# Substitutions in a minibinder against an ABC transporter ATP-binding protein

The target was an ABC transporter ATP-binding protein.

Target sequence: MISLINISKKFKDKSIIDKFNLEISKGEFVAITGNSGSGKTTLLNIMGLLEKPNSGDIIINNIKNPNSKQIRILQRDFYGYLFQNYALIENENVENNLKIALKYQKNINHNKKINYALESVGLRKYNKKKIYELSGGEQQRVALARVILKECEVIFADEPTGNLDKKNRDIVFDILKSLNKNGKTIVFVTHDLELSEQADRVIKL

Starting binder sequence: GPRAELIAIIDNSANTEEAKAFMKDLASHFDDDDLNTALKMYATAKRKAKSPEQLAEKLLQIVVVVLSDLKGKPHD

The two are predicted to dock like this:
Amino acid sequence: MISLINISKKFKDKSIIDKFNLEISKGEFVAITGNSGSGKTTLLNIMGLLEKPNSGDIIINNIKNPNSKQIRILQRDFYGYLFQNYALIENENVENNLKIALKYQKNINHNKKINYALESVGLRKYNKKKIYELSGGEQQRVALARVILKECEVIFADEPTGNLDKKNRDIVFDILKSLNKNGKTIVFVTHDLELSEQADRVIKL
Amino acid sequence: GPRAELIAIIDNSANTEEAKAFMKDLASHFDDDDLNTALKMYATAKRKAKSPEQLAEKLLQIVVVVLSDLKGKPHD
């Protein structure tokens, strides 16, 4: 599904990643760990097509070194992204935030899909609540519902629970595990060893 | 307009020149509604960010999320 072949990335004079090789198969649940500055986010961004390597090859869904148009199609249709920054509009309600993800998806029942996604993240009937009324854990679950609505094949998550207490961390992480059990490929960066131990595979940088 | 506003935010951010160029390329595919969405998300992030570096990171994430929300949009 995703192959990195001799990937290198430097920032100024410092090598962040040096001739790195990795293969990720469909349906894997993969953790990337390491110390601060070890290149975890850089590696995730390169795989997620958010950052270009200096050298090496990337193959995504049988597309070797995708061009600009192929990158946009992969980012828009194949990939989903989950960040600590929820990227929600604070003064809008939950439903209106989620409708943004469906803006260009016509001939589908938006309300039915939104309600399904909210139920999947334990926020049934939160449709009319304003984002500013929600806890950080609830806001992250709204962001996760947005990713569910997209129906992508691969989810990249960069410290998806880093700002959450243990209870909310576990709730969000259990939803990610459920998506993986339903066939999604998940690649996440974490400094939390309790979470990385639950992955199918751990890549230590 | 909203395009000029977002470009100015990107150019003035604490991002690398590579990241700024990347964000501007992604945003070149946004219509006015997409640009306004990004600006609304940015207003929230600006209030919550604890440093210019954190805000720069949030800006990149916002641009990516708005791009991700373009699923189903006619290309080019």

Every structure and binding outcome described here was computed, not measured.

## Step 1: Aspartate 33 to glutamate, aspartate 34 to tryptophan

In helix 3 of the binder, Asp33 and Asp34 both formed salt bridges with target Lys103, and Asp34 also hydrogen bonded to target Tyr104. Replacing them weakened predicted binding, so the starting design remained the running best.

Glu33 kept its salt bridge, whereas Trp34 merely lay against the two target residues. Losing the polar bonds at position 34 was a likely cause, although neither substitution was tested alone.

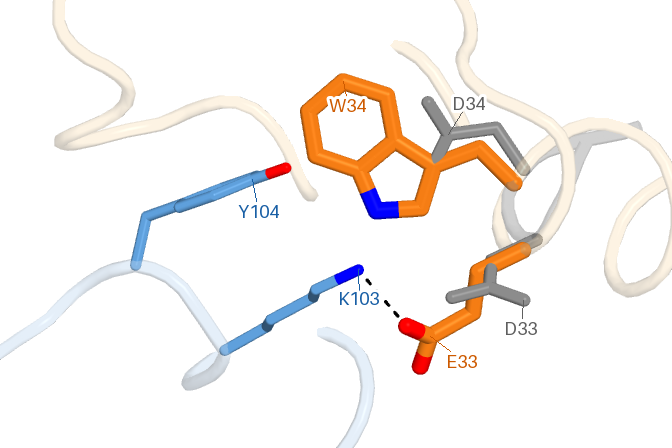
Aspartate 33 to glutamate and aspartate 34 to tryptophan beside target Lys103 and Tyr104, with old side chains gray, new ones orange and target residues blue. Only one of the repeated predictions is pictured each time, with dashes for its possible hydrogen bonds; the discussion ignores those that don't recur across predictions.

## Step 2: Histidine 29 to tryptophan, valine 64 to tryptophan

Binder His29, in helix 2, hydrogen bonded to target Arg72, while Val64, in helix 4, rested on target Leu50, Tyr81 and Phe83. The pair of substitutions brought a predicted loss and was dropped.

Both tryptophans reached more of the target, but a salt bridge to target Lys103 and a hydrogen bond to target Asn85 disappeared elsewhere. The large rings may have displaced the binder.

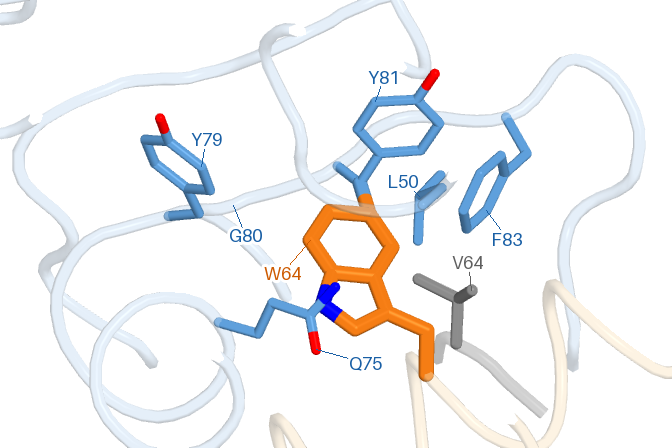
Valine 64 to tryptophan among target Leu50, Gln75, Tyr81 and Phe83.

## Step 3: Lysine 58 to tryptophan

Lys58, in binder helix 4, lay against target Asn85 and hydrogen bonded to it through the binder backbone. With tryptophan, predicted binding was stronger, and this design became the running best.

Trp58 still touched Asn85, without the hydrogen bond. Contacts shifted elsewhere: binder Asp25 gained a salt bridge with target Arg72, while binder Glu18 lost one with target Lys9. Removing the lysine may have allowed a better overall fit, as the local contacts did not explain the gain.

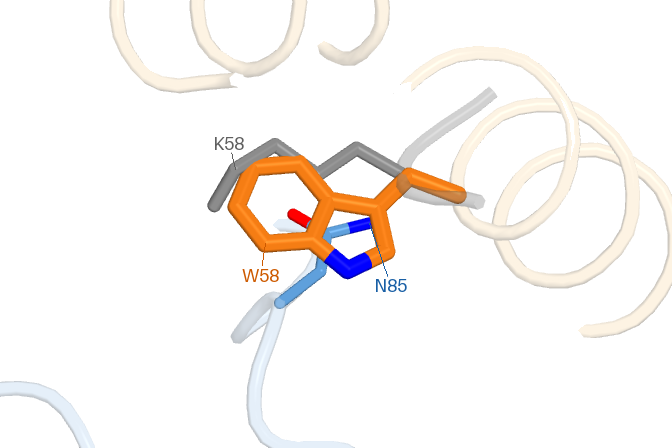
Lysine 58 to tryptophan beside target Asn85.

## Step 4: Lysine 40 to isoleucine, glutamine 61 to leucine

Binder Lys40, in helix 3, contacted target Ile89, and Gln61, in helix 4, contacted target Phe83. The result was a predicted loss, and the running best stood.

Ile40 preserved its contact, but Leu61 left Phe83 and only grazed target Leu50 and Tyr86. Branched leucine may have fitted poorly, though its effect was not isolated.

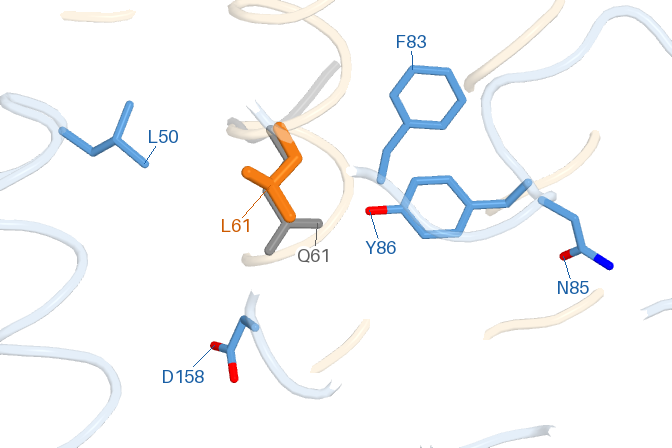
Glutamine 61 to leucine near target Leu50, Phe83 and Tyr86.

## Step 5: Glutamate 57 to lysine

Glu57, in binder helix 4, sat close to another negative charge, target Asp158. Reversing its charge left predicted binding about the same, and glutamate stayed.

Lys57 formed a salt bridge with Asp158. Such pairs must shed bound water to form, which may have offset the attraction.

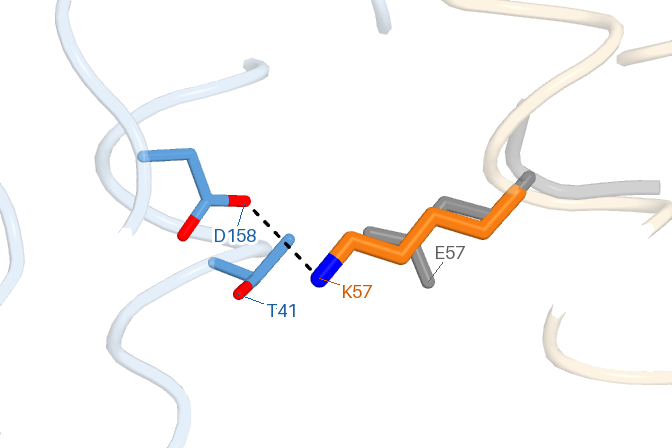
Glutamate 57 to lysine near target Thr41 and Asp158.

## Step 6: Lysine 71 to glutamate

From the loop after helix 4, binder Lys71 touched target Arg76 and Lys150 and hydrogen bonded to the target backbone at Lys150 and Glu151. The predicted loss was large, and lysine was retained.

Glu71 made a salt bridge with Arg76 but lost those backbone bonds, and binder Ser68 also lost bonds to the target backbone. Lysine can donate hydrogen bonds to carbonyl oxygens and charged glutamate cannot, which probably outweighed the new pairing.

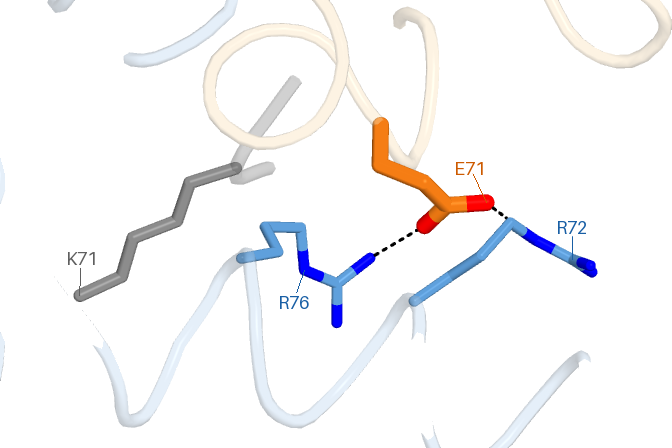
Lysine 71 to glutamate near target Arg72 and Arg76, with the old binder laid onto the new pose.

## Step 7: Glutamine 61 to methionine, aspartate 76 to arginine

Binder Gln61 rested on target Phe83, and the binder's terminal Asp76 bonded to target Lys69 and Arg72. Predicted binding became weaker, so neither substitution was kept.

Met61 still met Phe83, but the new arginine made only glancing contacts. Exchanging a salt bridge for a positive charge beside basic target residues plausibly hurt, though methionine may have contributed.

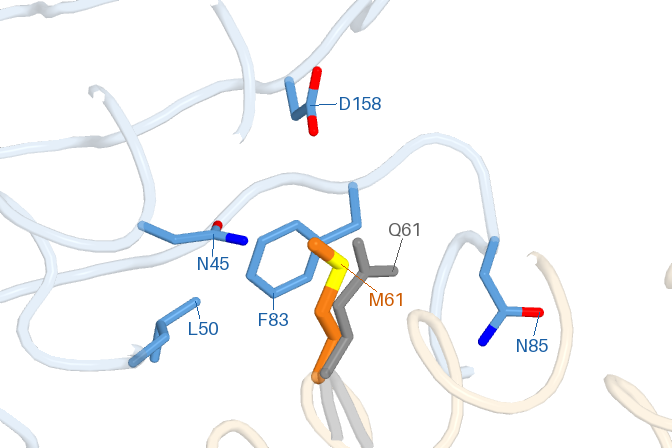
Glutamine 61 to methionine near target Leu50, Phe83 and Asn85.

## Step 8: Leucine 67 to asparagine, aspartate 69 to leucine

In binder helix 4, Leu67 lay among target Arg72, Gln75 and Arg76, while Asp69 faced target Ile100 and Ala101. Together the substitutions gave a predicted gain and joined Trp58 in the running best.

Asn67 hydrogen bonded to Gln75, Arg76 and the backbone of Arg72. Leu69 kept the nonpolar contacts and reached target Arg146, although binder Ser68 lost hydrogen bonds. Each new side chain seemed better matched to the polarity of its surroundings, but the credit could not be divided.

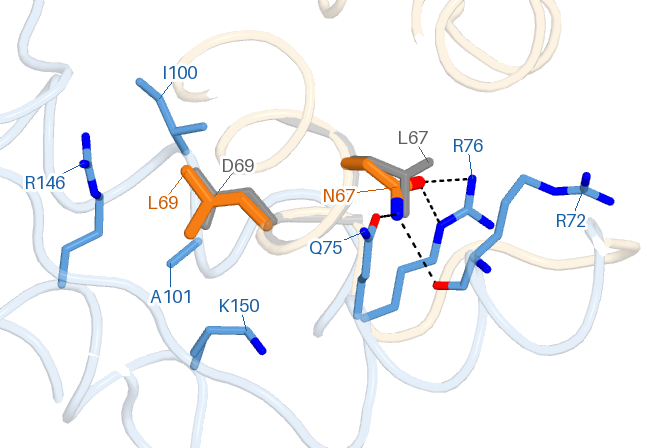
Leucine 67 to asparagine and aspartate 69 to leucine among target Arg72, Gln75, Arg76, Ile100, Ala101 and Arg146.

## Step 9: Leucine 60 to methionine

Leu60, in binder helix 4, leaned on target Leu50. The prediction scarcely moved, and leucine stayed. Met60 made the same contact, suggesting that either hydrophobic side chain sufficed.

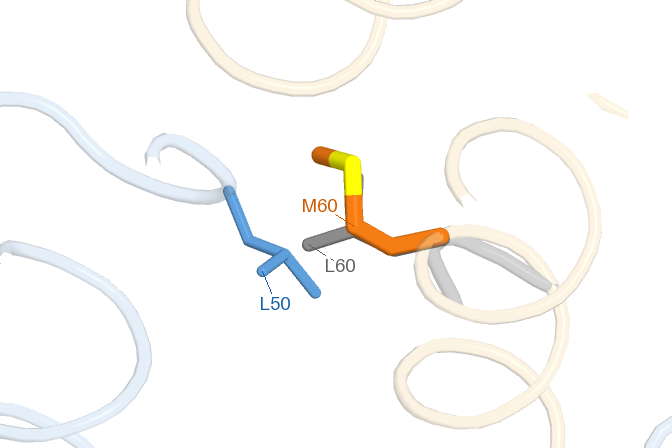
Leucine 60 to methionine beside target Leu50.

## Step 10: Lysine 73 to isoleucine

Lys73, in the binder's terminal loop, touched target Tyr104. Predicted binding was essentially unchanged, and the running best stood. Ile73 held that contact and added target Arg76, perhaps too peripherally to matter.

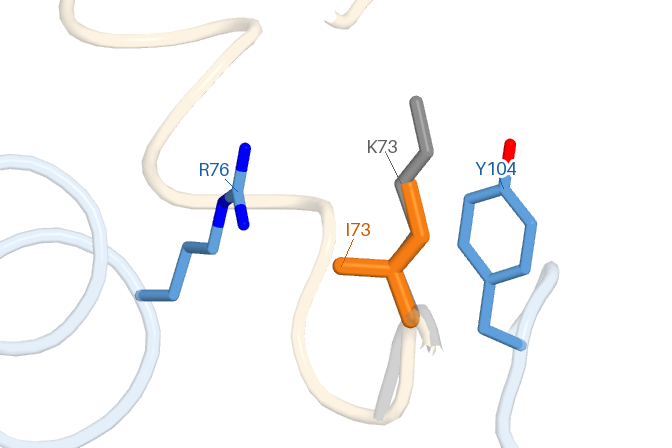
Lysine 73 to isoleucine near target Arg76 and Tyr104.

## Step 11: Glutamate 18 to alanine

Glu18, in binder helix 2, only brushed target Lys9 and Lys52. Alanine produced neither a predicted gain nor a loss and was not adopted. It had no stable target contact, but there had probably been little to lose.

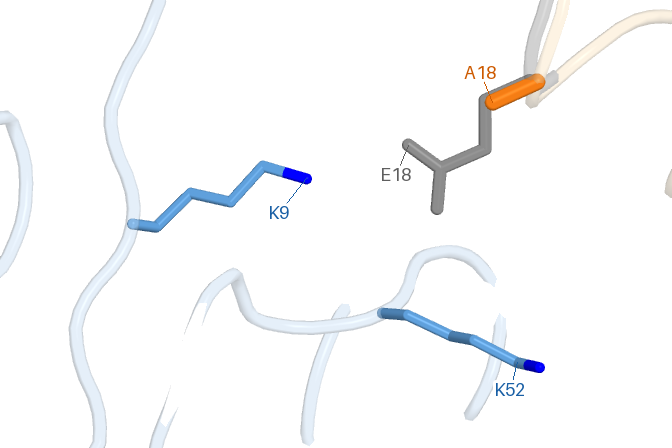
Glutamate 18 to alanine near target Lys9 and Lys52.

## Step 12: Aspartate 31 to valine, lysine 48 to asparagine

Asp31, in a binder loop, formed a salt bridge with target Lys103 and a hydrogen bond with target Tyr104. Lys48, in binder helix 3, skimmed target Glu90 and Gln139. Predicted binding held steady, and the pair was set aside.

Val31 lost both bonds, and Asn48 hardly reached Glu90. The bonds appeared dispensable, possibly because binder Asp34 also paired with Lys103.

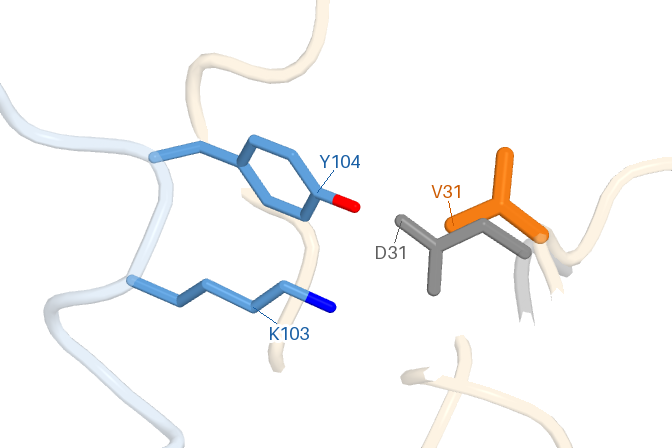
Aspartate 31 to valine near target Lys103 and Tyr104.

## Step 13: Tryptophan 58 to asparagine

Binder Trp58 lay against target Asn85. Asparagine gave comparable predicted binding, so tryptophan remained.

Asn58 kept the contact and restored the backbone hydrogen bond, while binder Gln61 lost its own bond to Asn85. This suggested that the gain in step 3 owed more to removing lysine than to adding an aromatic ring.

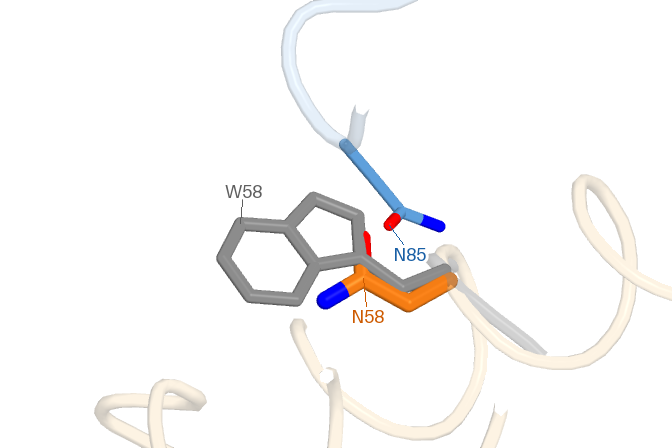
Tryptophan 58 to asparagine beside target Asn85.

## Step 14: Phenylalanine 22 to tyrosine, isoleucine 62 to threonine

Binder Phe22, in helix 2, sat on target Leu50 and Ile71, and Ile62, in helix 4, grazed target Asn85. The predicted effect was neutral, and neither substitution was carried forward.

Tyr22 kept its packing and added hydrogen bonds to target Gln75 and the backbone of target Leu49, while Thr62 remained marginal. The new bonds may only have replaced bonds to water.

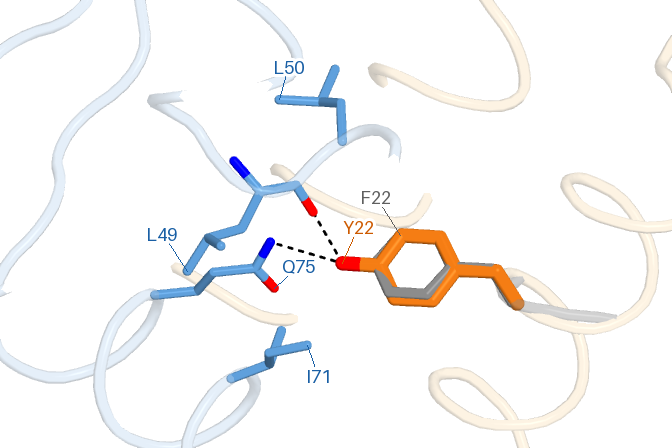
Phenylalanine 22 to tyrosine among target Leu49, Leu50, Ile71 and Gln75.

## Step 15: Lysine 48 to arginine, lysine 73 to arginine

Binder Lys48 lightly touched target Glu90 and Gln139, and binder Lys73 rested on target Tyr104. No clear change in predicted binding followed, and both lysines stayed.

Arg48 hydrogen bonded to Gln139, while Arg73 kept its contact but approached the like charge of target Arg76. The effects may have cancelled, or both may have been small.

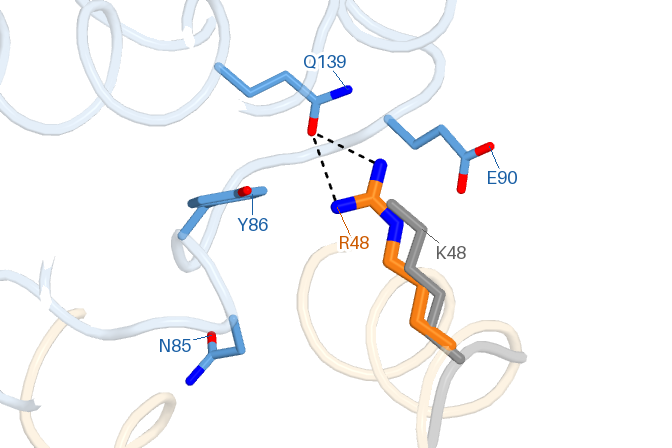
Lysine 48 to arginine near target Glu90 and Gln139.

## Step 16: Isoleucine 7 to valine, glutamine 61 to asparagine

Binder Ile7, in helix 1, had no lasting target contact, whereas Gln61 touched target Phe83 and hydrogen bonded to target Asn85. Predicted binding was similar, leaving the running best in place.

Val7 stayed off the interface, and Asn61 retained only the Phe83 contact. The hydrogen bond therefore seemed unimportant.

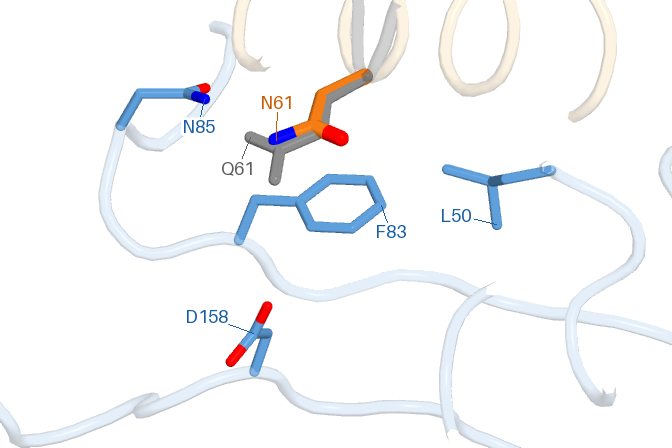
Glutamine 61 to asparagine near target Phe83 and Asn85.

## Step 17: Alanine 27 to valine, glutamine 54 to glutamate

Neither Ala27, in binder helix 2, nor Gln54, in helix 4, consistently touched the target. The prediction stayed level, and the substitutions were not kept. Their replacements also lacked stable contacts, which likely explained the result.

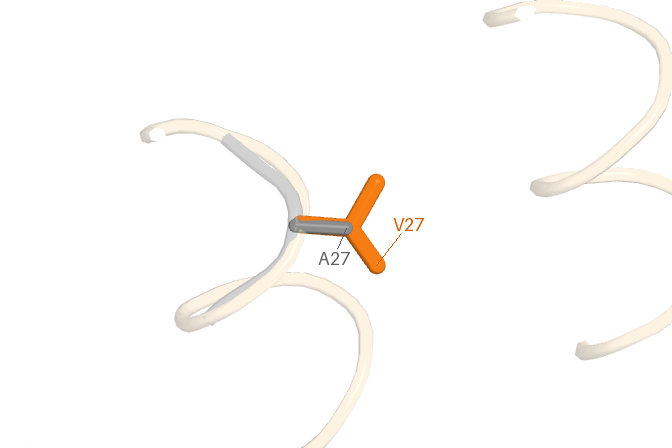
Alanine 27 to valine, with no target residue close enough to draw.

## Step 18: Glutamate 18 to leucine, phenylalanine 22 to methionine

In binder helix 2, Glu18 brushed target Lys9 and Lys52, and Phe22 contacted target Leu50 and Ile71. Predicted binding was about equal, and the running best stood.

Leu18 made no stable contact, and Met22 held only Leu50. An aromatic ring was apparently unnecessary there.

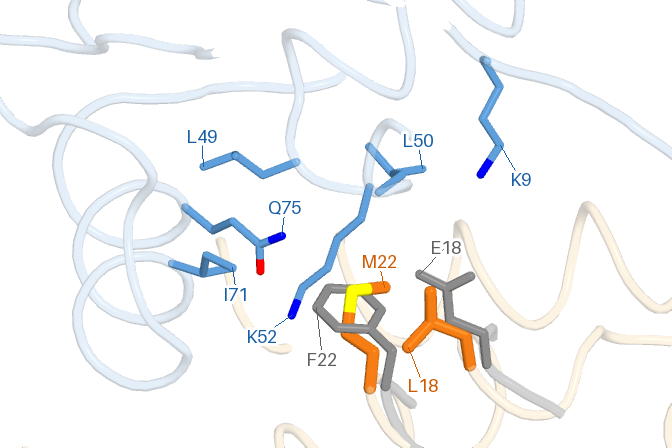
Glutamate 18 to leucine and phenylalanine 22 to methionine near target Lys9, Leu50, Lys52 and Ile71.

## The best design and what the target favored

The best design came from step 8 and combined lysine 58 to tryptophan, leucine 67 to asparagine and aspartate 69 to leucine. Its predicted binding was far stronger than that of the starting design, and its interface was modelled with confidence.

Final binder sequence: GPRAELIAIIDNSANTEEAKAFMKDLASHFDDDDLNTALKMYATAKRKAKSPEQLAEWLLQIVVVVNSLLKGKPHD

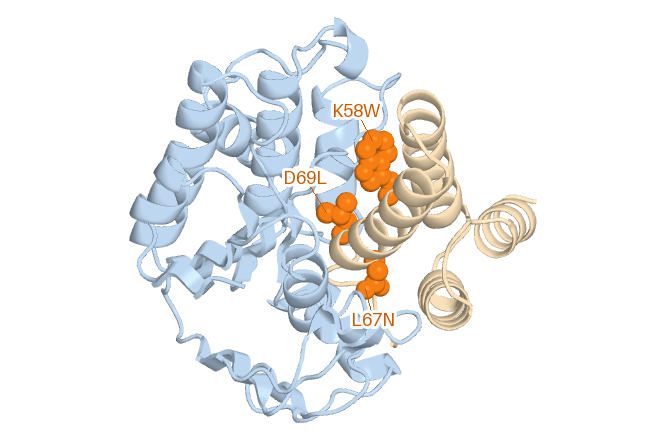
The final complex, with the target pale blue, the binder pale orange and side chains that differ from the start as orange spheres.

Binder helix 4 and the following loop carried much of the interface. The predictions favored polar Asn67 against target Arg72, Gln75 and Arg76, together with hydrophobic Leu69 against target Ile100 and Ala101. At position 71 they strongly preferred lysine, which bonded to the target backbone, over glutamate. At position 58, uncharged tryptophan and asparagine served about equally.

Hydrophobic binder residues at 22, 60, 64 and 65 covered the surface around target Leu50, Tyr81 and Phe83, with methionine tolerated at 22 and 60. Around them, binder Asp25, Asp34 and Asp76 paired with basic target residues.

Besides Glu71, the predictions disfavored designs with tryptophan at 29, 34 or 64, leucine or methionine at 61, or arginine at 76, although each of these was tested only in a pair. Overall, they favored matching polarity and size in the heart of the interface, while an extra salt bridge or hydrogen bond elsewhere made little difference.